# Exploring a nanobody interface with a PIN domain-containing protein

The target is a PIN domain-containing protein with this sequence: MRFLLDPSAIINLCGDGKTEKLLDCWTLNLAIYELGNAVWKQVKIHKKITIEEANLVLDSLTEVFRRMKKPATEKPMKTLEIAVKENLTYYDASYISAAVENNLTLVTDDDKLYKAGKKYVKTVKSNEL

The binder is a nanobody (VHH) that starts from this sequence: DVQLVESGGGLVQPGGSLRLSCAASGFVMKILLQGWFRQAPGKEREFIGAISLIINKLYYAISERGRFTISRDNSKNTLYLQMNSLRPEDTAVYYCAASRISADSRMANGVTPYWGQGTLVTVSS

Computed backbone of the complex, before any changes:
């Protein structure tokens, strides 16, 4: 089965030691910025880790991202229609539209994206992989 | 949770070698990073090196200059620090550390660090 992962799913599969499964999975180019922001929050907002530790975490996540597949097909107006209808950010809707257009199963642990995604495409949580 | 237990510290003569071990237990399948730090008396804790378990990449602090080597036995969830050509300046408490990562929505829990209790290395004549 072909899977498209958002950042929550990438992080949780890495954290569960299932990185080998990620290498055959898809994600959006957008995910790299979202992963960077997530790590930034751990340093700046939550103050759980130092910048040195954060750099190692981010290096690991970006390397996984680089090895993942990225879909070529994008439909901006479809994405906008989904975002407006489902009351999502354009960014979140991009995962749904990309999954639809590329015949992929959406994988997310974000509850809002999960509930909206199920209306358009097969959508599962990361622990179902 | 993750538990880390260091062993292998002790008294060693200058020029000698020691191998430290860090056995991880508990939710070990959830470890992102495992690494080594040390703290000499009166100094701040110093990074030595780490391994990323998700990309299998080693990182070393520049200051170690090749005397220290990190390795891991994945079947035993044990990280090693091989220390060669030891000097009195290497006298410190050596700590093992690990990090987990998770997200419930979009990074709800984040990165969680774990530390061992440390093992003392004394390099003296």
């Amino acid at each position: 089965m072909r899977f498209l992962l958002d950042p929550s799913a990438i992080i949780n599969l890495c954290g569960d030691g299932k990185t080998e499964k990620l290498l055959d999975c898809w994600t959006l180019n957008l995910a790299i910025y979202e992963l960077g922001n997530a790590v930034w929050k751990q340093v700046k907002i939550h103050k759980k880790i130092t910048i040195e530790e954060a750099n190692l975490v981010l290096d690991s996540l970006t390397e996984v991202f680089r090895r993942m597949k990225k879909p070529a097909t994008e439909k901006p107006m479809k994405t906008l229609e989904i975002a407006v209808k489902e009351n999502l950010t354009y960014y979140d809707a991009s995962y749904i539209s990309a999954a639809v257009e590329n015949n992929l199963t959406l994988v997310t642990d974000d509850d809002k994206l999960y509930k909206a995604g199920k209306k358009y495409v097969k959508t599962v949580k990361s622990n179902e992989l | 949770d993750v538990q880390l237990v260091e062993s292998g510290g002790g008294l060693v003569q200058p020029g000698g070698s020691l191998r430290l071990s860090c056995a991880a237990s508990g939710f070990v399948m959830k470890i992102l990073l495992q690494g080594w730090f040390r703290q000499a008396p009166g100094k701040e804790r110093e990074f030595i090196g780490a391994i990323s378990l998700i990309i299998n990449k080693l990182y070393y602090a520049i200051s170690e200059r090749g005397r220290f080597t990190i390795s891991r036995d994945n079947s035993k969830n044990t990280l090693y620090l091989q220390m060669n050509s030891l000097r009195p300046e290497d006298t410190a408490v050596y700590y093992c550390a690990a990090s987990r990562i998770s997200a419930d929505s979009r990074m709800a829990n984040g990165v969680t660090p774990y530390w061992g209790q440390g093992t003392l290395v004394t390099v003296s004549s």

The site is mostly helical. It combines hydrophobic target residues such as Ile11, Leu56 and Val57 with polar ones such as Gln42 and Ser60, while loops contribute Ile49, Asp109 and Asp110. Residues are numbered sequentially along each chain, without an antibody numbering scheme.

Every structure and binding effect here is computed rather than measured. Each trial compares one mutation with the parent sequence, meaning the best design up to that point.

## Trial 1: M107G

Problem: Met107, in the binder's CDR3, has no steady contact with the target. What happens when glycine replaces it?

Solution: Predicted affinity increases, and M107G is carried forward. Gly107 only grazes target Asp110, but other CDR3 residues gain contacts. Binder Ser105 forms a backbone-to-backbone hydrogen bond with target Asp111, and binder Ile101 and Pro113 reach target Leu61 and Ile49, respectively. Glycine's small size and flexibility may let the loop settle against the surface.

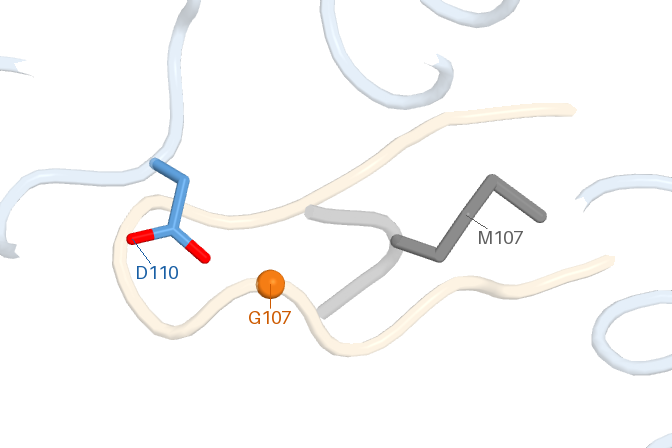
M107G near target Asp110, with the old binder laid onto the new pose, the old side chain in gray, the new residue in orange and the target in blue. Dashes in these pictures mark polar contacts in a single prediction; a bond that most other predictions lack is treated as absent in the text.

## Trial 2: S52Y

Problem: Binder Ser52, in CDR2, hydrogen-bonds to target Ser60. How does tyrosine, which carries its hydroxyl on an aromatic ring, fare here?

Solution: The mutation is computed to be strongly unfavorable. No reliable binding pose emerges, so the new contacts cannot be read. A plausible explanation is that the ring needs far more room than this position offers.

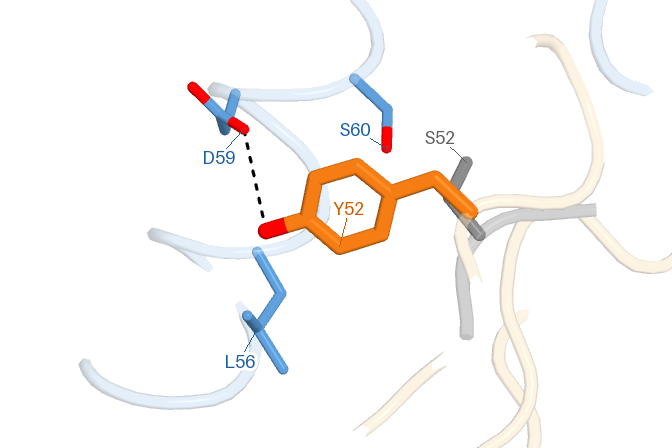
S52Y shown with target Leu56, Asp59 and Ser60.

## Trial 3: L33P

Problem: Leu33, in the binder's CDR1, rests against target Leu56 and Val57. What does proline do in its place?

Solution: Predicted affinity decreases sharply. Pro33 keeps the same partners, but its surroundings change. Binder Lys30 loses its salt bridge with target Asp16, and binder Leu32 and Ile54 leave target Val57 and Cys14, respectively. New contacts, including binder Ile31 against target Gly17, apparently do not compensate. Proline's constrained backbone probably reshapes CDR1.

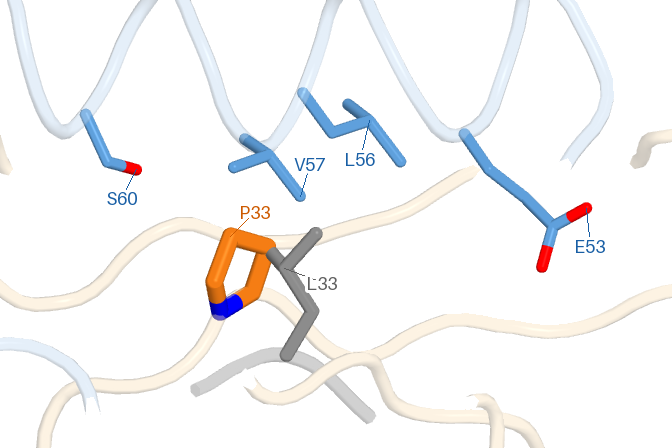
L33P alongside target Glu53, Leu56, Val57 and Ser60.

## Trial 4: Y59W

Problem: Binder Tyr59, in CDR2, lies against target Leu56 and Asp59 and hydrogen-bonds to the aspartate. How does tryptophan compare?

Solution: The swap is computed to be unfavorable. Trp59 touches the same residues without the hydrogen bond, and binder Ile101 loses target Leu61. Tyrosine seems suited to this mixed surface, offering a ring to the leucine and a hydroxyl to the carboxylate.

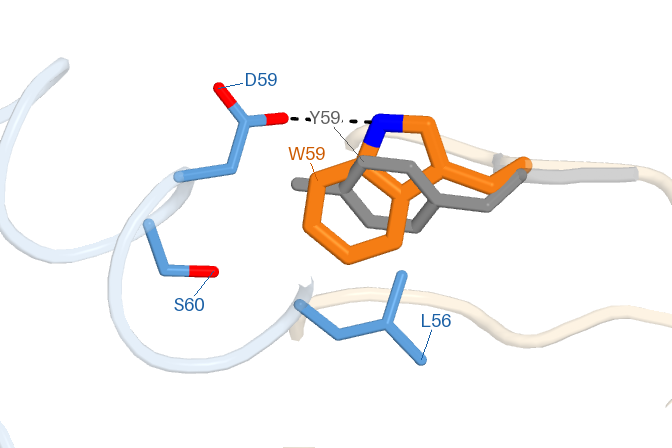
Y59W with target Leu56, Asp59 and Ser60.

## Trial 5: I54S

Problem: In the parent sequence, Ile54 of CDR2 sits against target Cys14 and Ser60. What follows from a change to small, polar serine?

Solution: Predicted affinity decreases. Ser54 makes only glancing contact with target Thr19 and Ser60, which suggests that it is too short to cover the surface that isoleucine occupies.

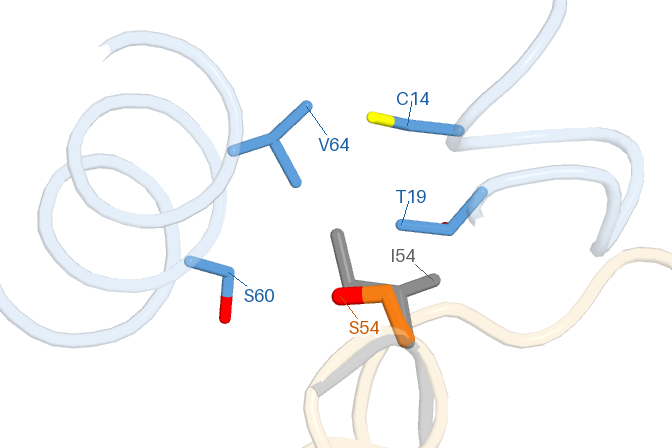
I54S among target Cys14, Thr19, Ser60 and Val64.

## Trial 6: D104H

Problem: Binder Asp104, in CDR3, brushes another acidic residue, target Asp109. What is the effect of histidine here?

Solution: Histidine is computed to be unfavorable. It lightly touches target Asp109 and Asp110, while the contacts that binder Ile101, Ser105 and Pro113 gained with M107G disappear. Removing a negative charge near an acidic loop looks sensible, but the aspartate may help maintain the shape of CDR3.

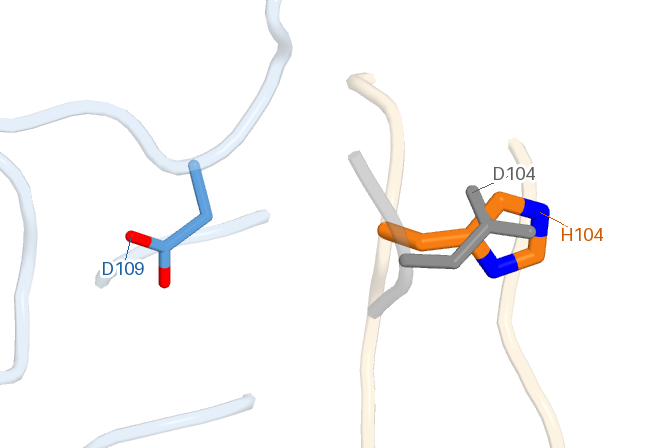
D104H next to target Asp109.

## Trial 7: V111K

Problem: Binder Val111, in CDR3, nestles against target Gln42, Ile49 and Val57, and its backbone hydrogen-bonds to that glutamine. How does the interface respond to lysine?

Solution: There is a large decrease in predicted affinity. Lys111 finds no steady partner and the pose shifts. Some contacts form elsewhere, but binder Leu32, Phe47 and Ile101 separate from target Val57, Leu56 and Ile11, respectively. A long, charged side chain is probably hard to accommodate on this largely hydrophobic patch.

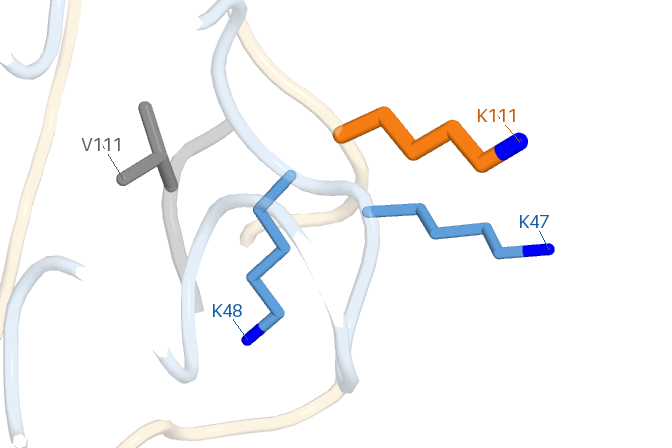
V111K with target Lys47 and Lys48, the old binder laid onto the new pose.

## Trial 8: P113H

Problem: Pro113, in the binder's CDR3, leans on target Ile49. What changes with histidine?

Solution: Predicted affinity decreases. His113 trades the isoleucine contact for contact and a hydrogen bond with target Glu53, and binder Ile101 loses target Leu61. The new bond may not repay the loss of nonpolar contact and proline's rigidity.

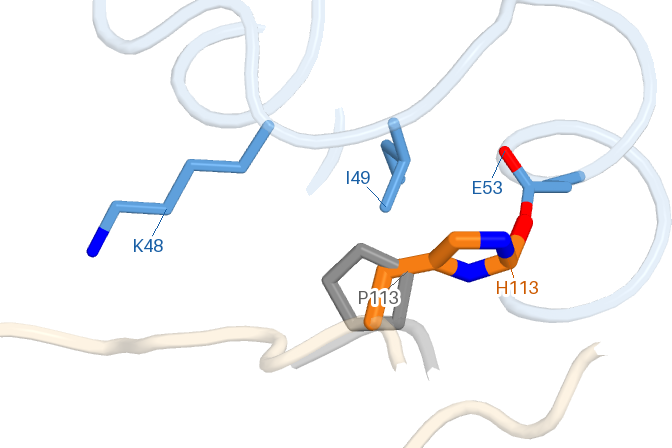
P113H beside target Lys48, Ile49 and Glu53.

## Trial 9: S105N

Problem: Binder Ser105, in CDR3, shares a backbone-to-backbone hydrogen bond with target Asp111. Does asparagine make a difference?

Solution: Predicted affinity is essentially unchanged, so the parent sequence keeps serine. Asn105 preserves the backbone bond and adds both packing and further hydrogen bonding to target Asp111. These additions bring no clear benefit, perhaps because they replace similar interactions with water.

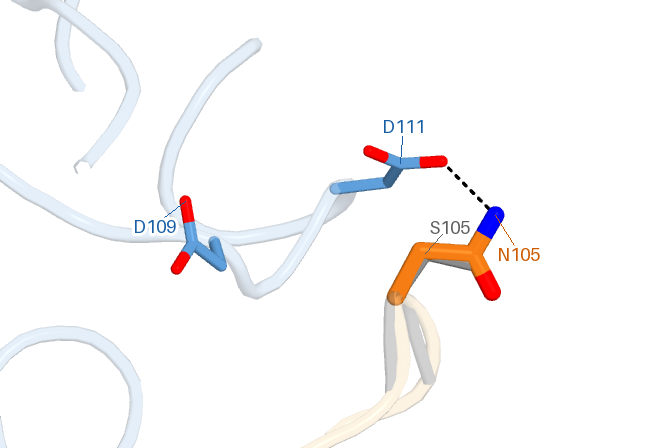
S105N with target Asp109 and Asp111.

## Trial 10: N109M

Problem: Binder Asn109, in CDR3, contacts target Ile11 and Ala38, with a backbone hydrogen bond to target Gln42. How does methionine fare?

Solution: The mutation is computed to be strongly favorable, and N109M joins the parent sequence. Met109 retains those interactions and also fits against target Val39 and Gln42. Its flexible, nonpolar side chain probably fills this mostly hydrophobic pocket better than a short amide can. Other contacts rearrange: binder Phe47 and Ala50 gain target Glu52 and Leu56, respectively, while some contacts with target Val57 and Leu61 lapse.

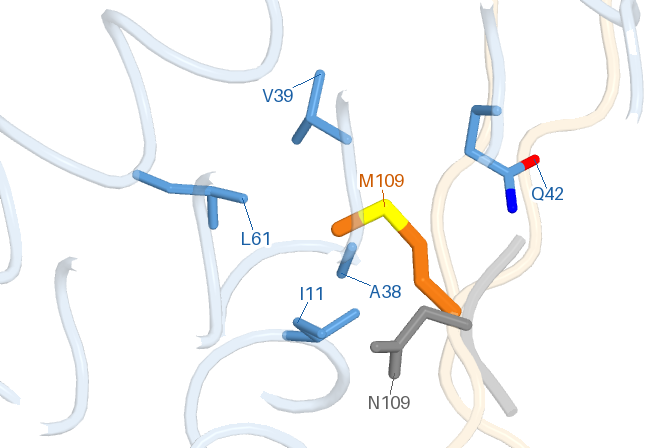
N109M among target Ile11, Ala38, Val39, Gln42 and Leu61.

## Trial 11: M109Q

Problem: Binder Met109 now lies against target Ile11, Ala38, Val39 and Gln42. What happens with glutamine, which is similar in length?

Solution: Predicted affinity decreases steeply. Gln109 keeps the backbone hydrogen bond, but its packing shrinks to target Ile11 and Ala38, just as with asparagine. Taken together, these variants suggest that the pocket needs nonpolar character and that length alone is insufficient.

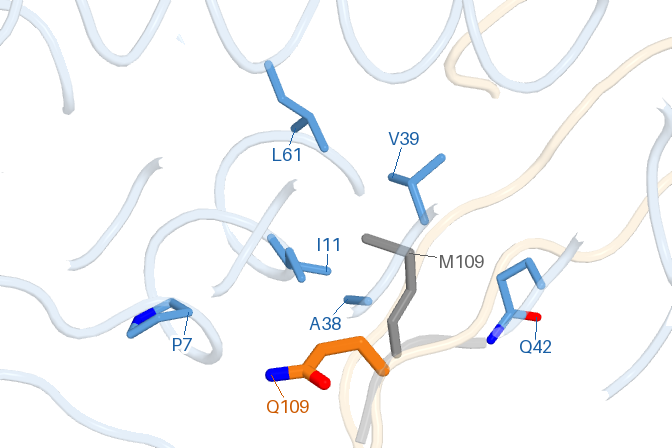
M109Q with target Pro7, Ile11, Ala38, Val39, Gln42 and Leu61.

## Trial 12: G107Y

Problem: Binder Gly107 skims target Ser8 and Asp110 in the parent sequence. What does adding a tyrosine side chain do?

Solution: Tyrosine is computed to be highly unfavorable. It hydrogen-bonds to target Asp92, and binder Ser105 and Arg106 gain contacts with target Asp110, while binder Ala50 loses target Leu56. These contacts do not explain the large drop. Since glycine also outranks methionine, the loop may need a tiny or flexible residue here.

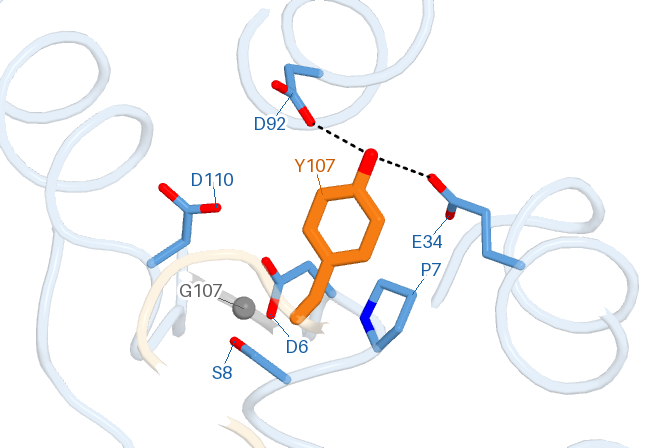
G107Y with target residues including Ser8, Asp92 and Asp110.

## Trial 13: S99L

Problem: Ser99, in the binder's CDR3, has only faint contact with target Glu53. How does leucine compare?

Solution: Predicted affinity increases, and S99L is carried forward. Leu99 reaches target Ile49, probably covering hydrophobic surface that serine cannot. Among other shifts, binder Leu32 regains target Val57, while binder Phe47 and Ala50 give up the contacts they gained with N109M.

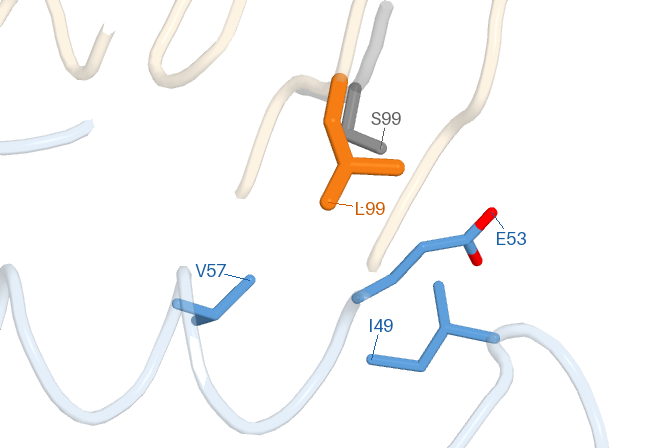
S99L alongside target Ile49, Glu53 and Val57.

## Trial 14: I54H

Problem: Binder Ile54 now rests on target Cys14, Thr19 and Ser60. What is the effect of histidine at this CDR2 position?

Solution: The mutation is computed to be roughly neutral, and isoleucine stays. His54 still covers target Cys14 and Ser60. It also hydrogen-bonds to the backbone of that serine and, through its own backbone, to target Thr19. Set beside I54S, this suggests that sufficient bulk matters more here than a strictly nonpolar side chain.

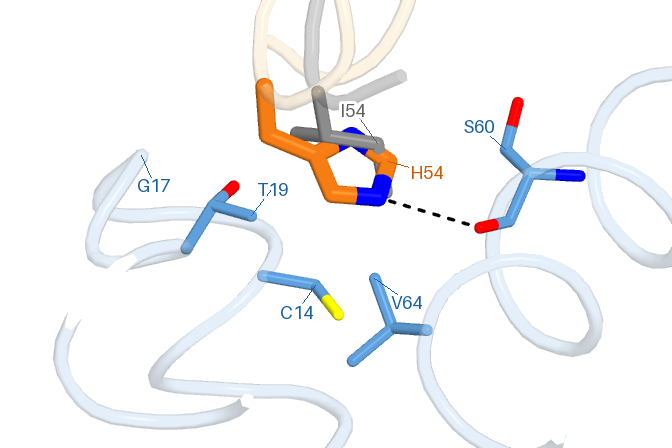
I54H among target Cys14, Gly17, Thr19, Ser60 and Val64.

## Trial 15: S52T

Problem: Binder Ser52 hydrogen-bonds to target Ser60. What happens with threonine, which keeps the hydroxyl and adds a methyl group?

Solution: The result is a decrease in predicted affinity. Thr52 loses the hydrogen bond and only brushes target Leu56 and Ser60, while binder Leu33 loses target Val57. Together with S52Y, this points to a tight space where even an extra methyl can misalign the hydroxyl.

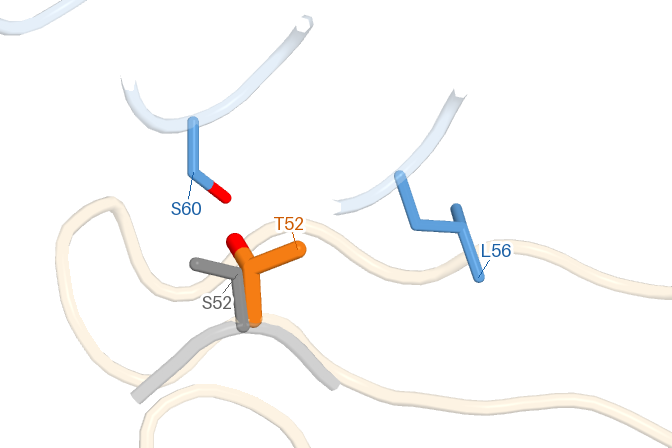
S52T beside target Leu56 and Ser60.

## Trial 16: R106K

Problem: Binder Arg106, in CDR3, lightly touches target Asp110. Does lysine behave differently?

Solution: Predicted affinity stays about the same, and the parent sequence keeps arginine. Lys106 has the same marginal contact and the same positive charge, which probably explains why little changes.

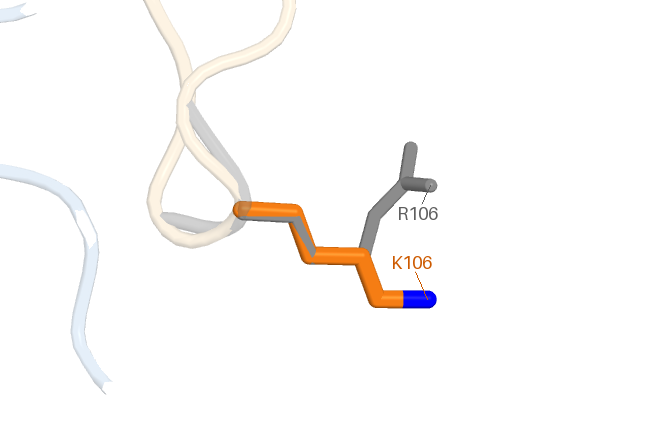
R106K, with no target residue close enough to be drawn.

## The design with M107G, N109M and S99L

The best design of the series combines these three CDR3 mutations. Its predicted affinity is much higher than that of the starting design, and its interface is modelled with confidence.

Its sequence is: DVQLVESGGGLVQPGGSLRLSCAASGFVMKILLQGWFRQAPGKEREFIGAISLIINKLYYAISERGRFTISRDNSKNTLYLQMNSLRPEDTAVYYCAALRISADSRGAMGVTPYWGQGTLVTVSS

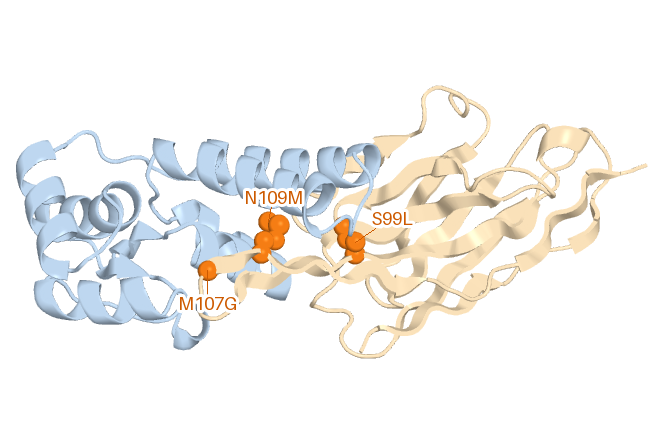
The whole final complex, with the target in pale blue, the binder in pale orange and the side chains that differ from the start as orange spheres.

## What this target wants from a binder

In CDR3, the predictions favor nonpolar side chains facing the target's hydrophobic patches. These are methionine at binder position 109 against target Ile11, Ala38 and Val39, leucine at 99 against target Ile49, and valine at 111 beside target Gln42. They also favor binder Gly107, Asp104 and Pro113, possibly for the loop shape they support. Binder positions 105 and 106 tolerate the conservative changes tried.

Along the target helix bearing Leu56, Val57, Asp59 and Ser60, the modelled interface relies on CDR1 and CDR2. The preferred binder residues are leucine at 33, a small serine at 52, a sizeable residue such as isoleucine or histidine at 54, and tyrosine at 59 for both its ring and its hydroxyl. Binder Lys30 and Lys57 add salt bridges to target Asp16 and Asp59, though no trial tests them directly.

The predictions argue against proline at binder position 33, extra bulk at 52 or 107, a short side chain at 54, polar amides at 109 and lysine at 111. They also caution against judging a mutation by its new hydrogen bonds: P113H, S105N, G107Y and I54H all add such bonding, yet none raises predicted affinity.